# Fitting a helical minibinder to a thioesterase surface

Covering exposed β-strands poses a chemical problem: nonpolar side chains benefit from burial, but the backbone groups and charges beside them give up water and need new partners. Here the strands belong to a PaaI family thioesterase from Actinomycetaceae, and the binder is a three-helix protein of 91 residues. Every structure and outcome below is a prediction, with no binding measurement behind it.

Target sequence: MAEEDNGPDRAEHAEAMQTSALPPEEEPRSVANALAQKLGIAAVWVSPEKAVFTMPVRGNTQVVGFLHGGATAALCENAASAAANAHAWKQGKVAVGTDISVSHLRPTSKGSVTATAEASLLGRRRTVHKVAVHDERGRLIATALVSNMIVEATY

Starting binder: DLAEIIRELVKDKSREELRAKLRLQRRVYPSRLEQFGEEFEEEVRRLGGKSPEDLAKFIEELSEEYMAFHRRRQEVVRLIRERLEELEAAQ

The binder initially lies across target Ala43 to Val46 and reaches target Arg58 with two glutamates. Each trial mutates the incumbent, the best design so far, and is compared with it. Residues belong to the binder unless assigned to the target.

## The charged rim and the strand backbone

Trial 1 changes arginine 23 to glutamate, glutamine 35 to valine and arginine 72 to histidine, and ranks far lower. No reliable pose emerges. Arg23 forms a salt bridge with target Glu26, and Gln35 hydrogen-bonds to the backbone of target Gln37; reversing the first charge and removing the second side chain's amide could both hurt.

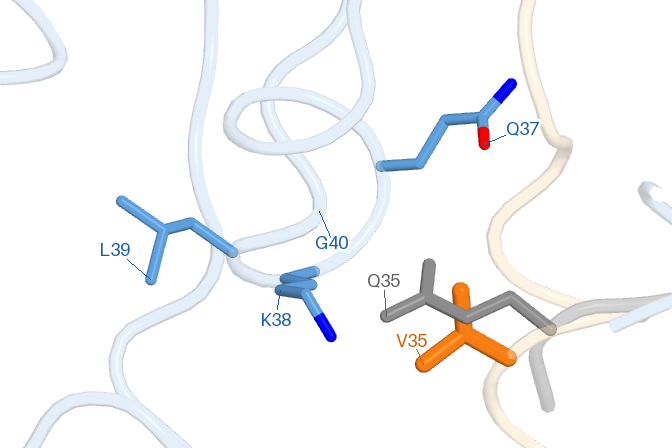
Glutamine 35 to valine near target Gln37 and Lys38, with the old side chain gray, the new one orange and target residues blue. Here and below, any dashes link polar atoms that lie close in one sampled model; a bond that most other predictions lack is treated as absent in the text.

With alanine 20 to valine, glutamate 65 to lysine and arginine 72 to glutamate, trial 2 also ranks far lower. Its placement is uncertain, but lysine would bring a positive charge to where Glu65 pairs with target Arg58, making repulsion a plausible contributor.

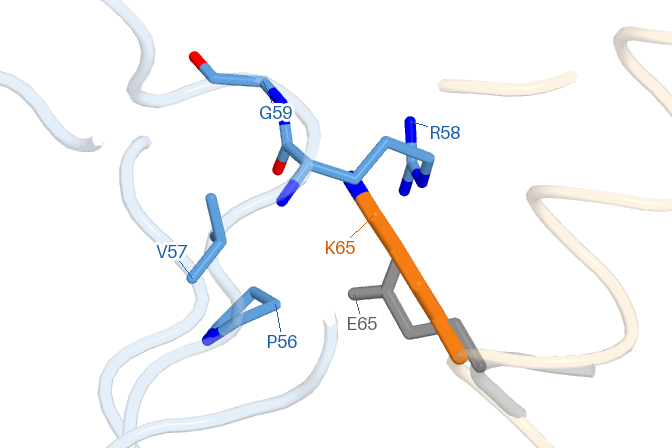
Glutamate 65 to lysine, overlaid on the earlier pose near target Pro56 and Arg58.

Trial 3 combines glutamate 17 to methionine, lysine 21 to arginine and glutamate 65 to aspartate, and the modelled interface deteriorates sharply. Lys21 lies against target Trp45 and bonds to the backbone of target Val46. A bulkier guanidinium might fit poorly there, though no dependable pose is available to check.

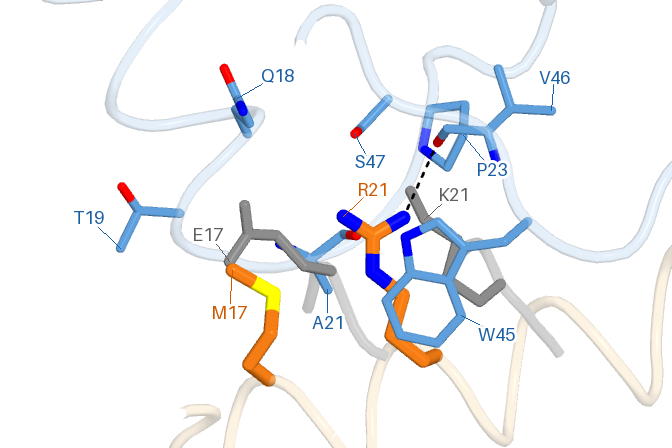
Lysine 21 to arginine and glutamate 17 to methionine, with target Trp45, Val46 and Ser47.

Trial 4 makes isoleucine 5 to leucine, lysine 21 to glutamine and glutamate 65 to aspartate, and ranks higher. On helix 1, Leu5 rests against target Val52, which isoleucine only grazes. Gln21 preserves both of lysine's interactions without burying a charge, and Asp65 keeps the salt bridge to target Arg58. Credit cannot be divided, but aspartate alone seems unlikely to explain trial 3. All three mutations enter the incumbent.

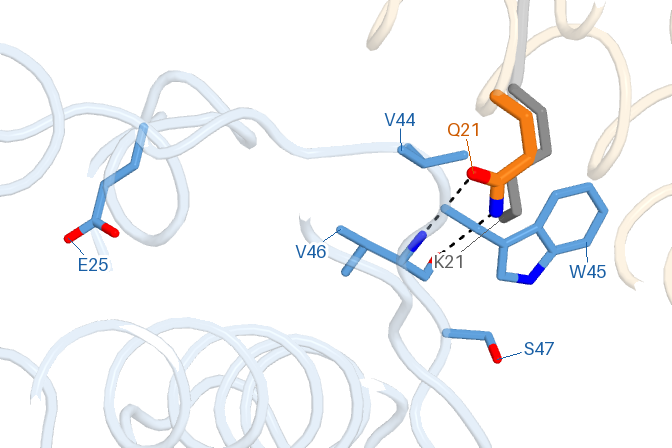
Lysine 21 to glutamine beside target Trp45 and Val46.

## The nonpolar patch around target Val44 and Trp45

In trial 5, leucine 2 to tryptophan, serine 31 to asparagine and glutamate 61 to aspartate give a design that ranks lower. Trp2 spreads over target Val44, Val52, Thr54 and Thr114, well beyond leucine's reach. However, the binder shifts and Arg32 loses contact with target Gly40 and Ala42, so the large ring may gain its contacts at the expense of others.

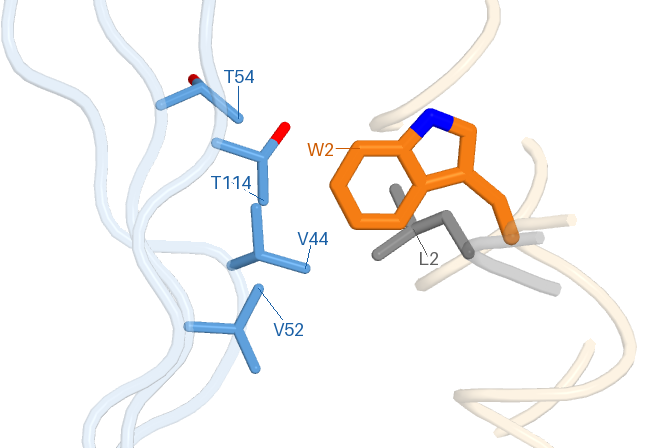
Leucine 2 to tryptophan near target Val44, Val52 and Thr54, with the old binder overlaid on the new pose.

The modelled interface deteriorates in trial 6, which carries glutamine 21 to asparagine, valine 28 to serine and arginine 71 to glycine. Asn21 retains glutamine's contacts, but the smaller, polar Ser28 largely gives up valine's packing on target Ala42 and Ala43. Position 71 has no lasting target contact, although glycine could weaken helix 3.

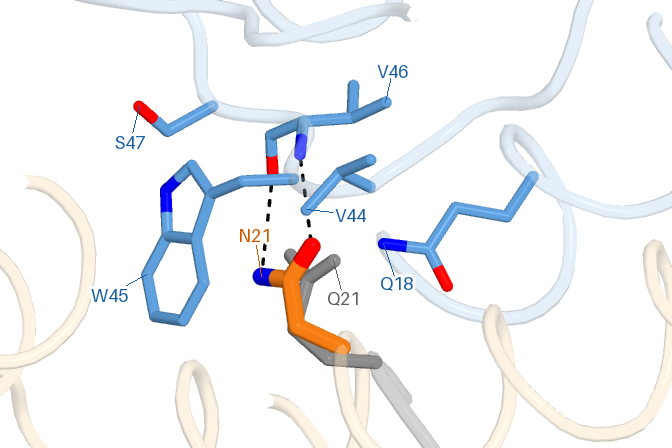
Glutamine 21 to asparagine near target Trp45 and Val46.

Trial 7 introduces alanine 20 to glycine, glutamine 25 to leucine and arginine 73 to histidine, and the modelled interface improves. On helix 2, Gln25 bonds to the backbone of target Ala43 and Val44, whereas Leu25 packs against target Val44. Positions 20 and 73 make no lasting contact before or after, so nonpolar burial at 25 is the likeliest explanation, though it is not isolated. All three mutations are carried forward.

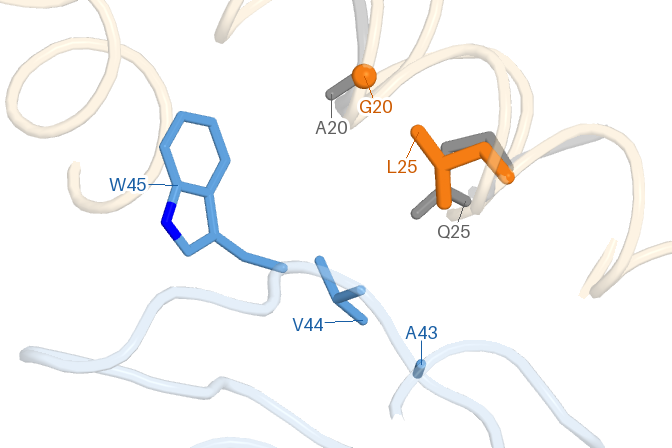
Glutamine 25 to leucine and alanine 20 to glycine, with target Ala43, Val44 and Trp45.

Serine 14 to threonine, valine 28 to threonine and glutamate 38 to arginine make up trial 8, which ranks lower. Where valine packs on target Ala43, Thr28 bonds to that residue's backbone and touches target Ala42. The other two positions contribute little directly. The contacts do not explain the decline, though both polar replacements of Val28 appear in lower-ranking designs.

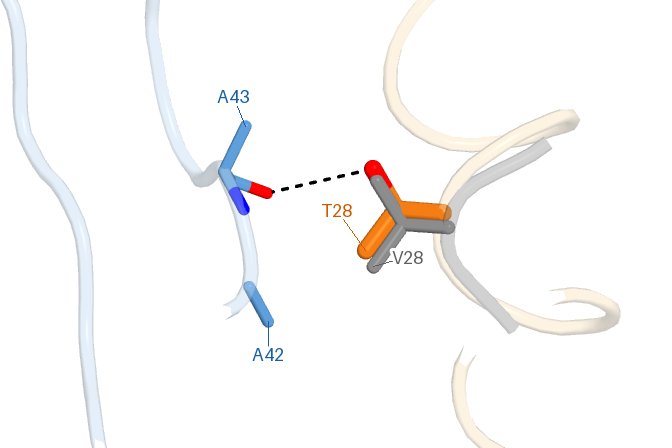
Valine 28 to threonine beside target Ala42 and Ala43.

Trial 9 tests glutamine 21 to tyrosine, glutamine 35 to methionine and glutamate 61 to lysine, and ranks far lower. The binder finds no convincing placement. Tyrosine may be too bulky for glutamine's seat against target Trp45 and Val46, while Lys61 would add positive charge near target Arg58.

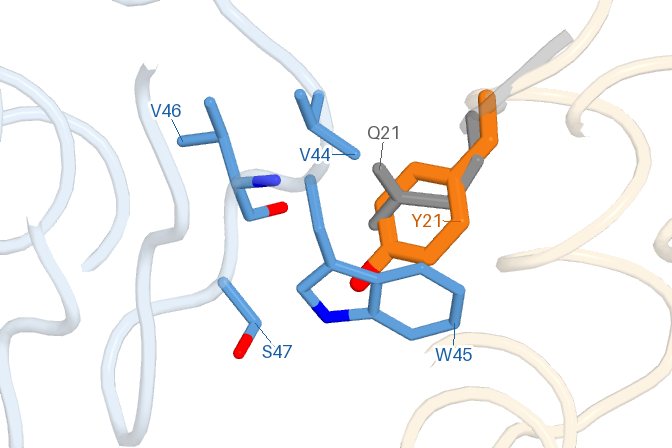
Glutamine 21 to tyrosine, overlaid on the earlier pose near target Trp45 and Val46.

With leucine 24 to aspartate, leucine 25 to tyrosine and glutamate 38 to aspartate, trial 10 sees the modelled interface deteriorate greatly. Leu24 nestles among target Ser30, Ala43, Trp45 and Val46; Asp24 holds none of them. Tyr25 still meets target Val44, so the chief suspect is the carboxylate, which is costly to strip of water in a nonpolar site.

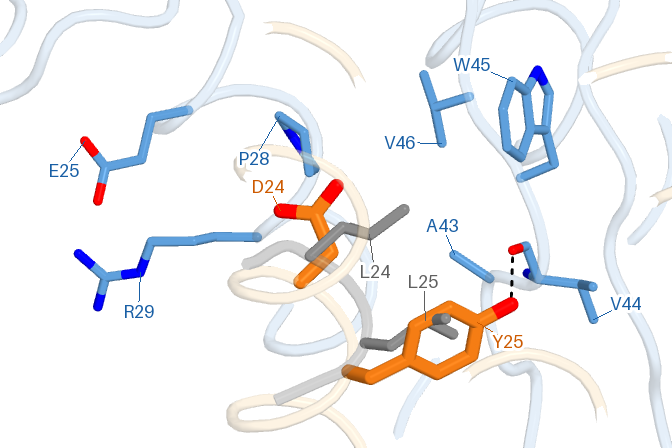
Leucine 24 to aspartate and leucine 25 to tyrosine, with target Ala43 through Val46.

## The flanks, from target Val52 to Arg58

Trial 11 changes leucine 9 to valine, glutamate 39 to histidine and phenylalanine 58 to leucine, and ranks lower. The shorter Val9 keeps target Trp45 but no longer reaches target Lys50. His39 touches target Arg58 without glutamate's salt bridge. Either loss could matter, whereas binder position 58 only brushes the target in both designs.

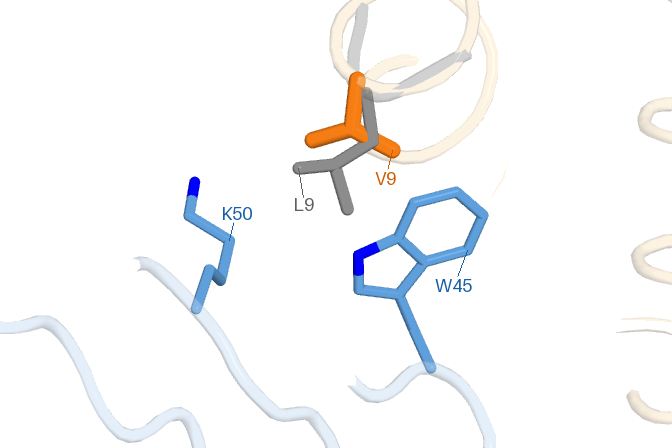
Leucine 9 to valine near target Trp45 and Lys50, with the old binder overlaid on the new pose.

Leucine 2 to glutamate, isoleucine 6 to glutamate and arginine 72 to isoleucine leave trial 12 ranking far lower. No trustworthy pose results. The glutamates would crowd charge beside target Val44, which Leu2 now covers, and isoleucine cannot supply the hydrogen bond that Arg72 now makes to target Thr54.

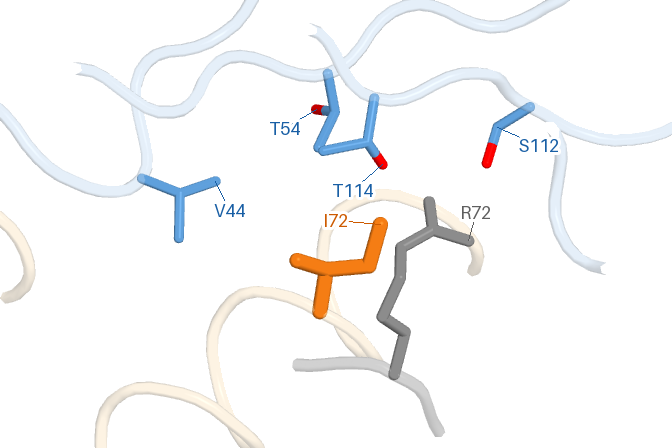
Arginine 72 to isoleucine near target Thr54 and Ser112.

Trial 13 combines leucine 5 to isoleucine, phenylalanine 36 to arginine and glutamate 61 to arginine, and the modelled interface deteriorates badly. Ile5 loosens its hold on target Val52, Arg36 has no steady target partner, and Arg61 meets the like charge of target Arg58. The binder moves, breaking the Glu39 salt bridge. The added positive charges may act together, or losing Phe36 may disturb the binder itself.

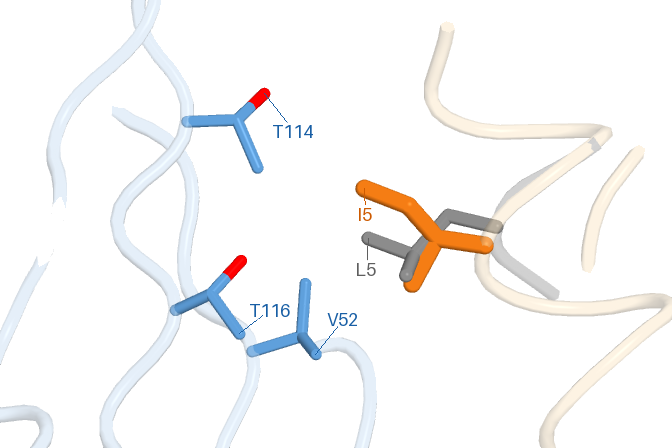
Leucine 5 to isoleucine near target Val52, with the old binder overlaid on the new pose.

Trial 14 makes arginine 27 to lysine, arginine 32 to asparagine and arginine 72 to tyrosine, and ranks far lower. With the pose unresolved, the cause is uncertain. Asparagine may be too short to reproduce Arg32's bond to the backbone of target Gly40, and a rigid tyrosine may fit poorly against target Thr54.

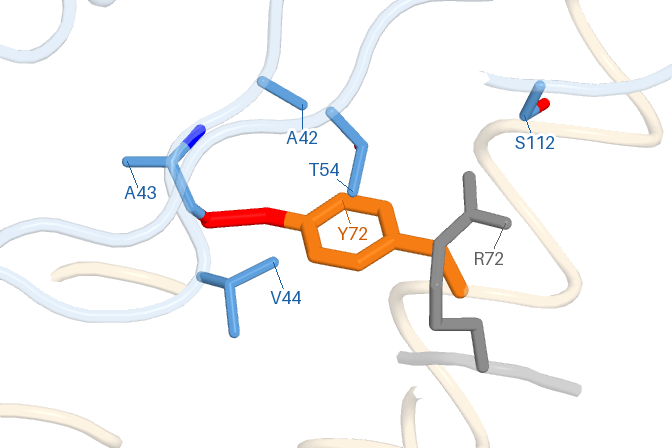
Arginine 72 to tyrosine near target Val44, Thr54 and Ser112.

For leucine 25 to isoleucine, aspartate 65 to leucine and isoleucine 80 to phenylalanine, in trial 15, the ranking is far lower. Positions 25 and 80 still touch target Val44 and Trp45, respectively. Leu65 lies against target Pro56 and Arg58 but cannot form aspartate's salt bridge. The binder shifts, and Val10 and Leu24 leave target Trp45, suggesting that the changes unseat the central packing.

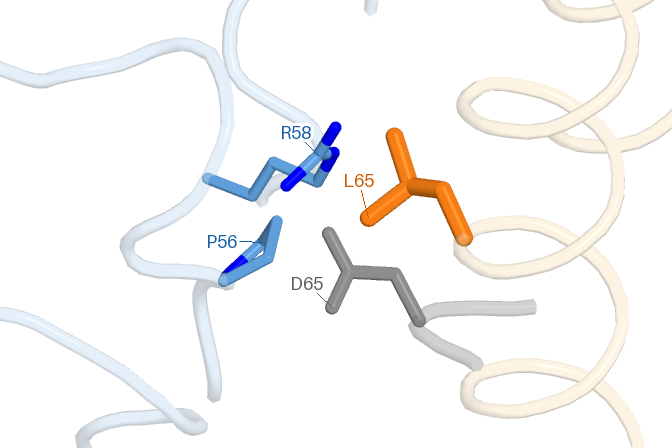
Aspartate 65 to leucine beside target Pro56 and Arg58.

## Helix 2 along the target's loops

Trial 16 carries serine 31 to tyrosine, arginine 32 to tyrosine and arginine 72 to glutamine, and ranks lower. Tyr31 gains packing around target Pro28, Tyr32 trades target Gly40 for backbone bonds to target Ile41 and Ala43, and Gln72 keeps the bond to target Thr54. Yet the pose shifts, pulling Leu24 and Val28 off target Ala43. The new contacts apparently fail to compensate.

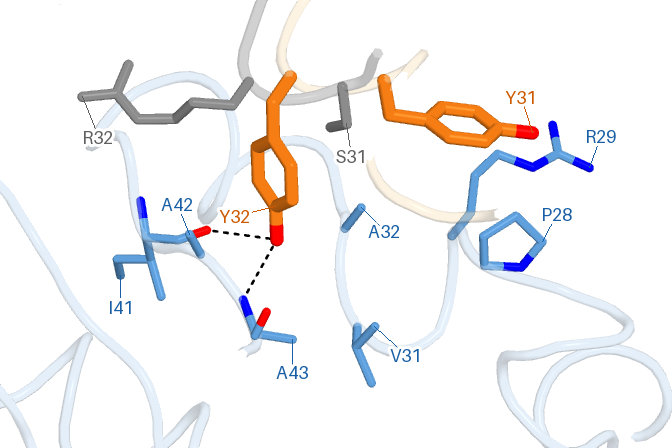
Arginine 32 to tyrosine and serine 31 to tyrosine, with target Pro28, Ile41 and Ala43.

In trial 17, lysine 13 to glutamate, arginine 27 to glutamate and glutamate 61 to arginine leave the ranking essentially unchanged, and the incumbent stays. Glu13 rests on target Trp45 as lysine does, while positions 27 and 61 merely skim target Ser30 and Arg58. These peripheral charges seem flexible, so Arg61 alone probably does not explain trial 13.

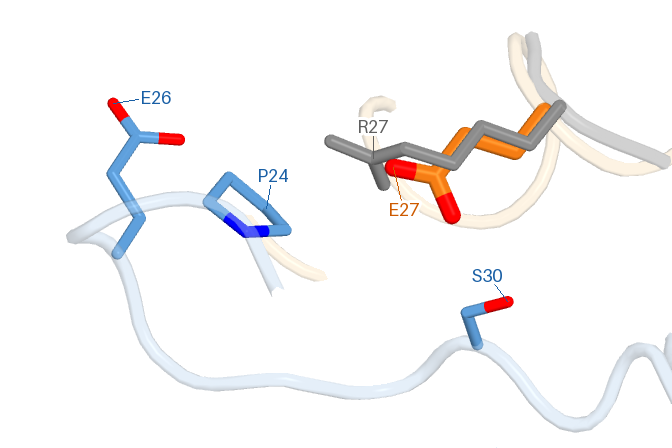
Arginine 27 to glutamate near target Glu26 and Ser30.

## The interface as a whole

The best design is that of trial 7, which includes the mutations of trial 4. It ranks far higher than the start and has a confidently predicted interface.

Final binder: DLAELIRELVKDKSREELRGQLRLLRRVYPSRLEQFGEEFEEEVRRLGGKSPEDLAKFIEELSEDYMAFHRRHQEVVRLIRERLEELEAAQ

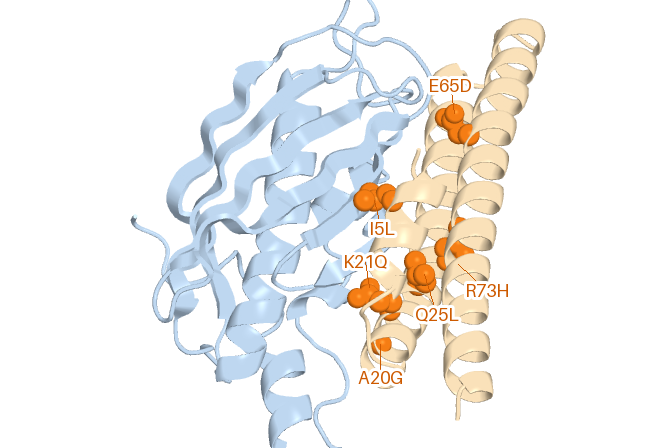
The final complex, with the target pale blue, the binder pale orange and side chains that differ from the start as orange spheres.

The predictions favor a nonpolar cover over target Ala43 to Val46, centered on Leu24, Leu25 and Val28 and supported by Leu2, Leu9, Val10, Val76 and Ile80, with Leu5 on target Val52. Around it they favor well-placed hydrogen bonds: Gln21 to the backbone of target Val46, Arg32 to that of target Gly40, and Arg72 to target Thr54. Acidic side chains at 39 and 65 suit target Arg58.

Because mutations arrive in groups, each preference remains an inference. The predictions argue against charge at 24, polar side chains at 28, bulky replacements at 21, losing either salt bridge to target Arg58, and peripheral aromatic rings that add contacts while displacing the binder.